# Antibody substitutions at the ApaG interface

The target is the Co2+/Mg2+ efflux protein ApaG from Alteromonadaceae.

Target sequence: MQTTSDIVIEVNTQFIGQHTGDNVIRYAFTYHITMTNIGLEPLQLRNRYWLITDGNGDTQEVSGAGVVGEEPVIAPDESFEYRSGAVLDTPVGTMQGHYEFEFKDGTLFKAPINVFSLAVANALN

Starting antibody Fv, numbered sequentially along each chain: VH: DVQLQESGPGLVKPSQSLSLTCTVTGYSITSGYAWNWIRQFPGNELEWMGYIKYNGDTYYNPSLKSRISITRDTSKNQFFLQLNPVTTEDTATYYCARWNIYSYNRDYWGQGTLVTVSA VL: DIKMTQSPSLMSASPGEKVTMTCSASSSVHDIYWYQQKPRSSPKPWIYLIFVLVSGVPARFSGSGSGTSYSLTISSMEAEDAATYYCQQLHNFPLTFGAGTKLEIK

This is the structural model for those sequences.
């Protein structure tokens, strides 16, 4: 059975700095992901996809195999955590996307990541 | 302070096994982080070889997967690299290093140890 | 594997000169880590997430770029900056390094 309810995804973000160069300002954020397998079977993370939207509506897409150099197998009732980063041209933006997981029999499913904000303090007001 | 130090033979013959030890002081290898092996070839190219995590899980560079093993002895706070068999192309300086899987911190590397593979 | 190409492989700069070196990826990447290495020393973390300086790195260093093209810049060369600089992509497994740019003081 393929269901996105088998993986619970929690996200925490942090603004970590900005840089002015070449007449542009860039804003760096980290995001901390916790993936918890609440299903009955082990699941292997195979792929990730991110849609990153800045405050001007400009988008970046990030896709690839695994995360942080890993394709973890997450057993029932276990979690995998990692942190990575994103750079925006604006002090606010959003991220959304999905992970793709594989059951032991090779069946694939997508676990969606609900949209979340990246923001410098006081920029959302 | 956290310190990492590589040790092992500096000379290994082709077709034999390369075995290196990383000794860690100032932090328990079971308490966190990823414990890495990285090598630097004579032309200065760097290659990430693999790591063992605090929980014992291992991850290897696919180019080495048939030849590499990373293990540990938690009672001695050490982790190990085995590369078997080796060729002269495995001549390199080998580093051990600590990565923080929950941040970008990669501040702790050993001094490196030169291993020459030569008949 | 994503191949990282650094250029130039060797360069020199006089004290006070602006220095820029590049790191190109064979396909688009979103995250670049830079290391500084001096002779007989391990590589040291220098710049992460494209432009964020590791603690203790002088403010004359900066990073920039996106997609397949990234750079490290020194606004005003100092003698202590003579070293080899490596980039590493943190986008896809395996996390590959460039071959380095050796920077010498004139």

Every structure here, and every gain, loss or lack of change, is a computed estimate rather than a measurement.

## Contacts with the target's strands and E70 loop

Light-chain H30, in CDR-L1, rests against target V62. Good or bad for binding: H30I?

Prediction: Bad, by a wide margin. The variant has no reliable modelled pose. Isoleucine could suit a valine neighbour, so histidine's shape or polarity probably matters here.

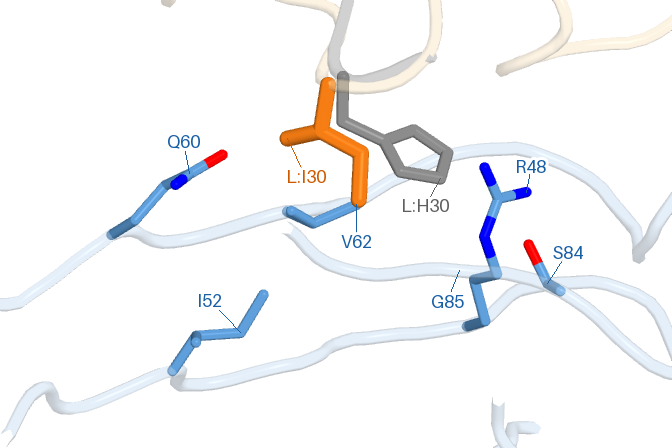
Light-chain H30I near target R48, V62 and S84, with the old side chain gray, the new one orange and target residues blue. In every panel, a dashed line is a polar contact in that particular model; the text counts only contacts that most of the models share.

Heavy-chain Y59, in CDR-H2, lies against target E70. Light-chain F51, in CDR-L2, covers target Q18, H19, R26, Y27, A28 and V87. Would you expect heavy-chain Y59I/light-chain F51A to loosen the antibody's hold?

Prediction: Yes, the modelled hold loosens greatly, and no convincing complex forms. Alanine may leave too much of that broad patch uncovered, but the two substitutions cannot be judged separately.

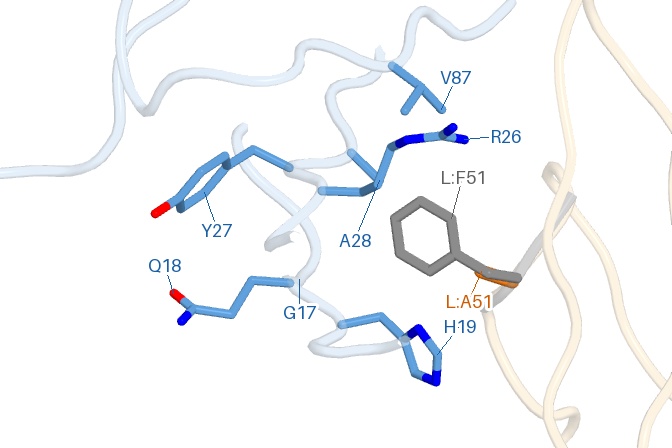
Light-chain F51A, laid onto the earlier pose, near target H19, R26, A28 and V87.

Light-chain L49, also in CDR-L2, touches target G85 and V87 beside the patch under F51. True or false: light-chain L49M/F51W strengthens binding.

Prediction: False; computed binding is much weaker, and the pose is uncertain. A longer side chain and a larger ring may crowd the target's strands, though either change could be responsible.

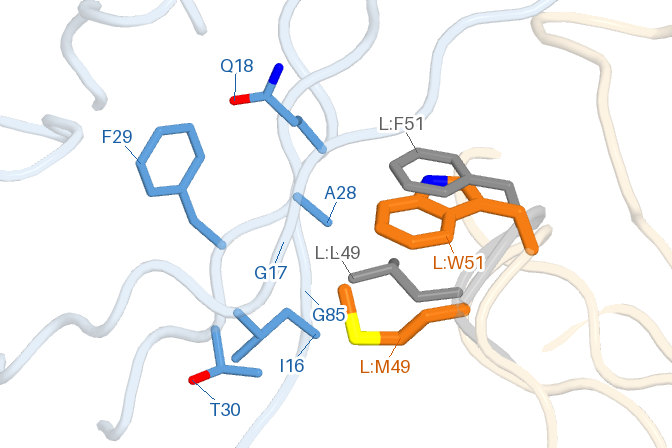
Light-chain L49M/F51W near target I16, Q18, A28 and G85.

## Light-chain CDR-L3 and CDR-L2

Light-chain F93, in CDR-L3, sits against G69 in a target loop. Good or bad for binding: F93N?

Prediction: Good, and this variant becomes the working design. N93 still touches G69, so the contacts do not explain the gain. A small polar side chain may better suit the exposed backbone of a glycine.

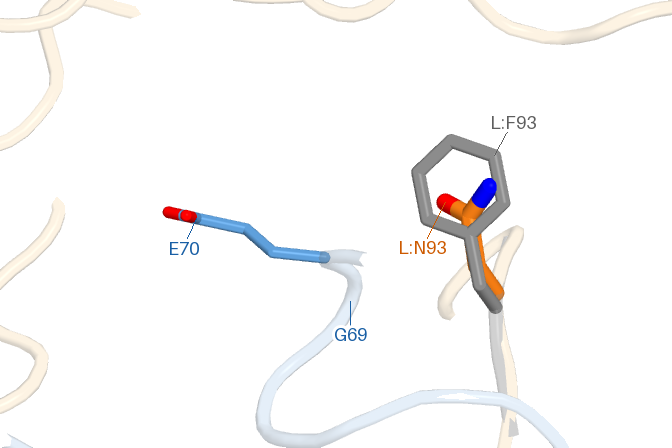
Light-chain F93N beside target G69 and E70.

Light-chain F51 spreads its ring over target Q18, H19, R26 to A28 and V87. Would you expect F51I to loosen the hold?

Prediction: No, the modelled hold tightens, and F51I joins F93N in the working design. I51 keeps target H19, R26, A28 and V87. Light-chain I50 now reaches target V87, and light-chain N93 hydrogen-bonds to the target's G69 backbone. A more compact hydrophobic side chain may let the neighbouring residues settle closer.

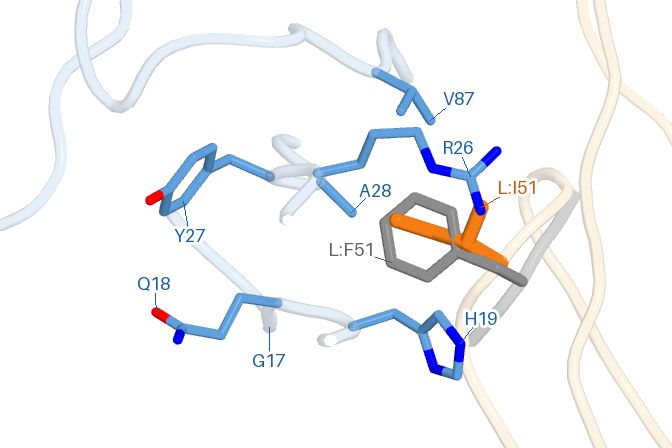
Light-chain F51I among target Q18, H19, R26, A28 and V87.

Light-chain I51 now contacts target H19, R26, A28 and V87. True or false: I51G strengthens binding.

Prediction: False; computed binding weakens. Glycine only grazes target H19, and light-chain I50 loses target V87. A new hydrogen bond from light-chain S64 to target D22 does not make up the loss. This patch apparently needs a side chain to fill it.

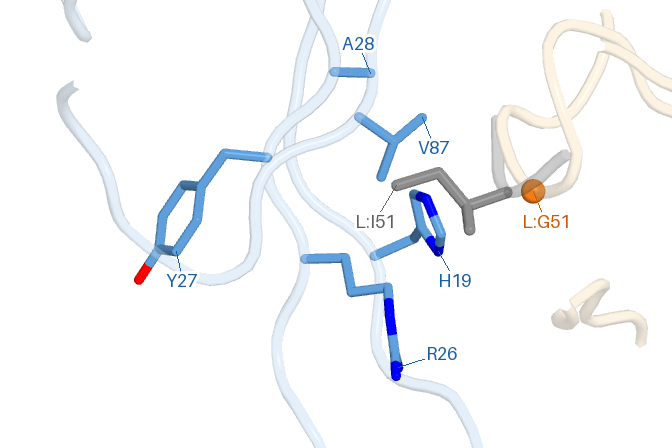
Light-chain I51G near target H19, R26, A28 and V87.

Light-chain L49 touches target G85 and V87, sharing the valine with light-chain I51. Good or bad for binding: L49N/I51W?

Prediction: Very bad, with no dependable pose. Both variants containing W51 fare poorly, which suggests crowding, but each also replaces L49, so tryptophan cannot be singled out.

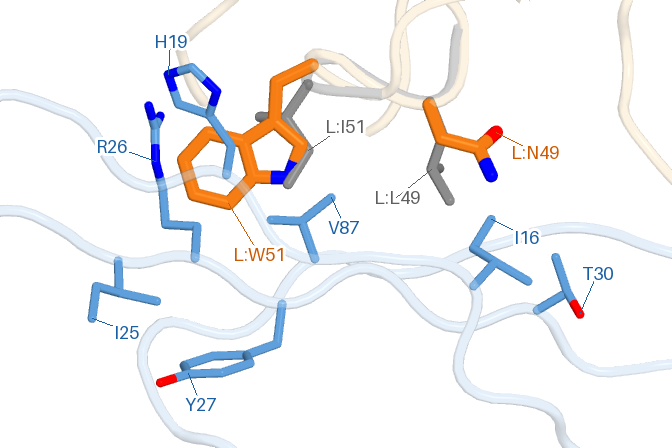
Light-chain L49N/I51W, laid onto the earlier pose, near target I16, H19, R26 and V87.

## The heavy-chain loops and light-chain CDR-L1

In the working design, heavy-chain Y59 both rests on target E70 and hydrogen-bonds to it. Would you expect Y59S to loosen the hold?

Prediction: No, the modelled hold is about the same, and the working design keeps Y59. Serine hydrogen-bonds to the target's G69 backbone instead. One contact with this loop seems able to replace another.

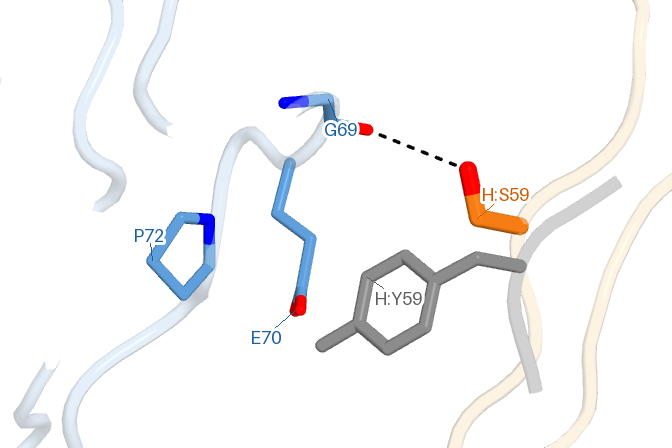
Heavy-chain Y59S beside target G69, E70 and P72.

Light-chain H30 now hydrogen-bonds to target S84 as well as touching target V62. True or false: H30I strengthens binding in this setting.

Prediction: False; computed binding is again far weaker. This time the complex has a pose, in which I30 keeps V62 but loses the bond to S84. Isoleucine's lack of a polar group is a likely cause.

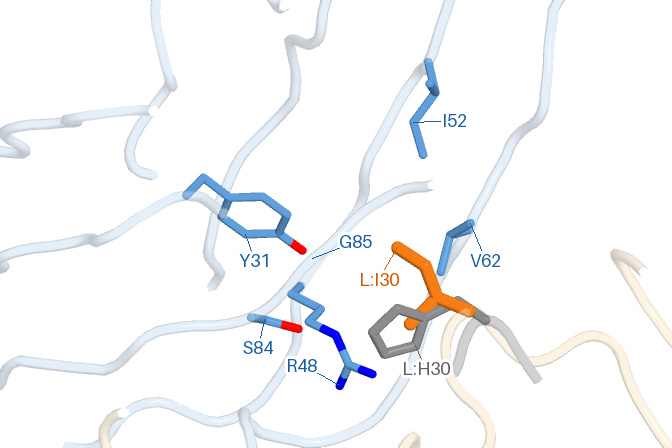
Light-chain H30I near target R48, V62 and S84.

Valine offers a smaller side chain at the same spot beside target V62 and S84. Good or bad for binding: light-chain H30V?

Prediction: Bad, though less severely than isoleucine. V30 touches V62 without bonding to S84, and light-chain N93 loses its hydrogen bond to target G69. Both replacements suggest that hydrophobic contact alone is not enough here.

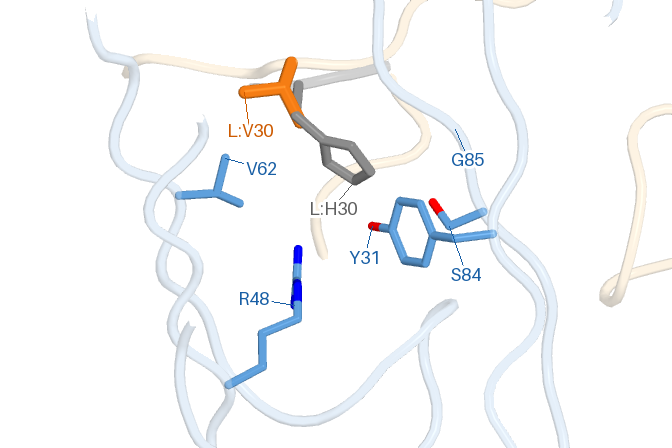
Light-chain H30V near target R48, V62 and S84.

Heavy-chain Y104, in CDR-H3, lies on target S84 and hydrogen-bonds to the target's G85 backbone, while heavy-chain Y59 engages target E70. Would you expect Y59L/Y104G to loosen the hold?

Prediction: No, the modelled hold is essentially unchanged, and neither substitution is kept. L59 rests against target G69 and E70, G104 makes no lasting contact, and light-chain N93 loses its bond to G69. Both tyrosines may be dispensable, although a gain at one position could mask a loss at the other.

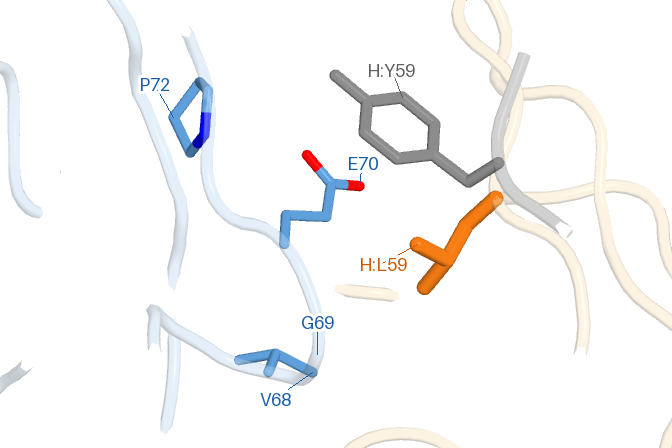
Heavy-chain Y59L beside target V68, G69 and E70.

## Around light-chain CDR-L2 and CDR-L3

Light-chain Y48, a framework residue, only brushes target I16. True or false: Y48S strengthens binding.

Prediction: False; computed binding weakens. S48 has no stable contact with the target. Losing so faint a contact hardly explains the result, and the ring may instead support the antibody's own loops.

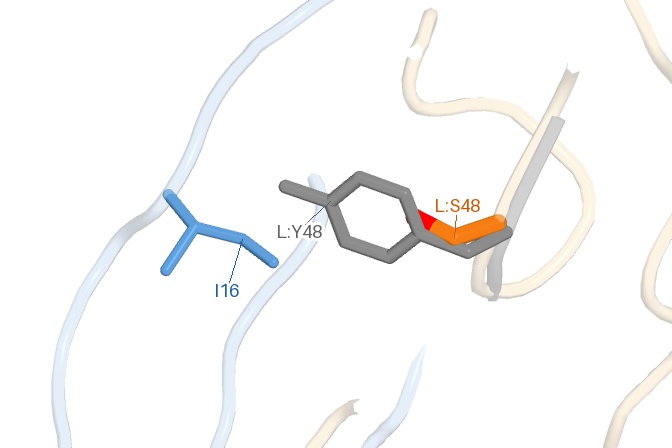
Light-chain Y48S near target I16.

Light-chain L49 lies against target G85 and V87. Good or bad for binding: L49N on its own?

Prediction: Very bad. N49 touches target I16 and G85 but loses V87. Light-chain I51 gains target Y27, while light-chain N93 loses its bond to target G69. A polar amide probably suits this largely nonpolar spot poorly.

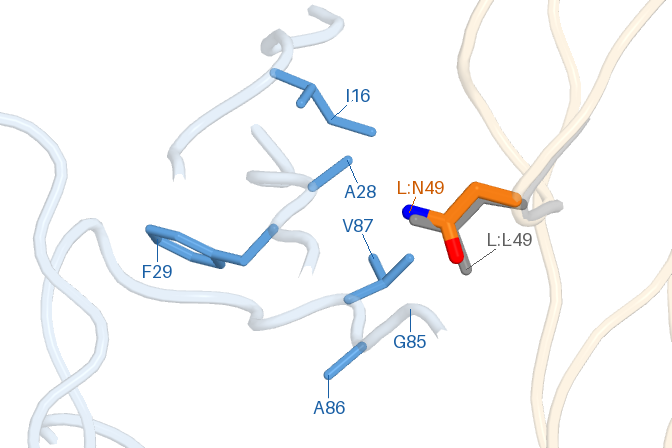
Light-chain L49N near target I16, G85 and V87.

Tyrosine would put a ring where light-chain L49 meets target G85 and V87. Would you expect L49Y to loosen the hold?

Prediction: Yes, the modelled hold loosens greatly. Y49 reaches target I16, T30, S84 and G85, and heavy-chain Y104 loses its bond to the G85 backbone. Like asparagine, tyrosine gives up V87, suggesting that leucine's fit there matters more than a wider reach.

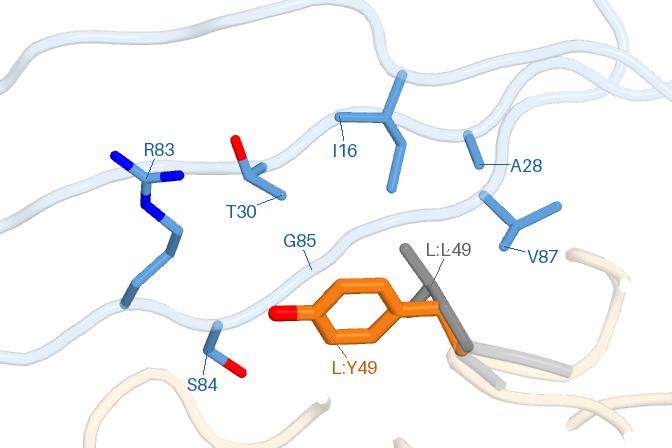
Light-chain L49Y near target I16, T30, S84, G85 and V87.

Light-chain V52, in CDR-L2, skims target I16 and A28. Light-chain L95, in CDR-L3, is only just in reach of target G69. True or false: V52L/L95F strengthens binding.

Prediction: True, computed binding improves, and both substitutions enter the working design. L52 settles against target I16, G17 and A28, and F95 against target V68 and G69. The larger hydrophobic side chains probably fill gaps, though their separate contributions are unknown.

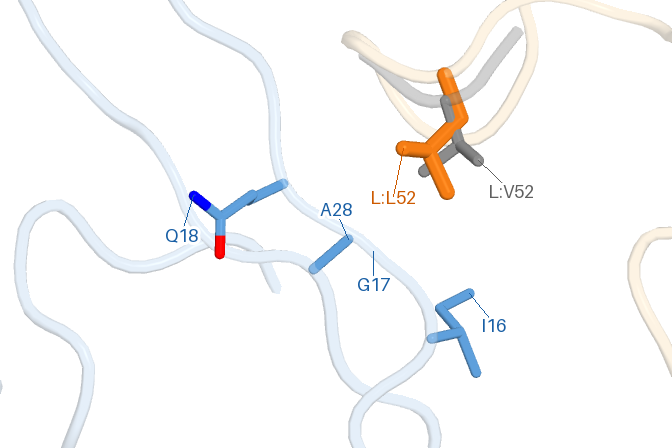
Light-chain V52L beside target I16, G17 and A28.

## The whole interface

The best design overall carries light-chain F51I/V52L/F93N/L95F and leaves the heavy chain unchanged. It is predicted to bind far better than the starting antibody, with a confidently modelled interface.

Final sequence: VH: DVQLQESGPGLVKPSQSLSLTCTVTGYSITSGYAWNWIRQFPGNELEWMGYIKYNGDTYYNPSLKSRISITRDTSKNQFFLQLNPVTTEDTATYYCARWNIYSYNRDYWGQGTLVTVSA VL: DIKMTQSPSLMSASPGEKVTMTCSASSSVHDIYWYQQKPRSSPKPWIYLIILLVSGVPARFSGSGSGTSYSLTISSMEAEDAATYYCQQLHNNPFTFGAGTKLEIK

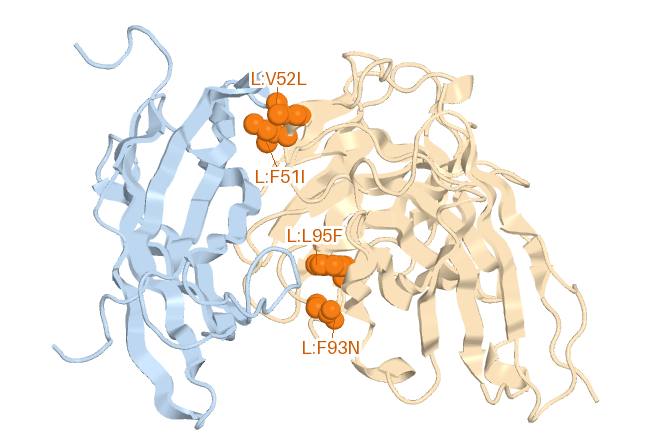
The final complex, with the target pale blue, the antibody pale orange and the side chains that differ from the start as orange spheres.

## What ApaG wants from a binder

On the target strands bearing I16, H19, A28 and V87, the predictions favor medium-sized aliphatic side chains: light-chain L49 and I51, and possibly L52. They also favor keeping light-chain Y48 beside this patch, and light-chain H30 where it can touch target V62 and hydrogen-bond to target S84.

At the target's V68 to E70 loop, they favor asparagine at light-chain 93 and possibly phenylalanine at light-chain 95. Heavy-chain 59 appears tolerant. Several polar contacts are present in both the first and final models but remain untested: heavy-chain Y51 and K53 with target E70, light-chain H91 and N92 with target R48, and light-chain H91 with the target's S63 backbone.

On the light chain, the predictions argue against isoleucine or valine at 30, serine at 48, asparagine or tyrosine at 49, and glycine at 51. Alanine and tryptophan at 51 are also suspect, although they appear only alongside other substitutions.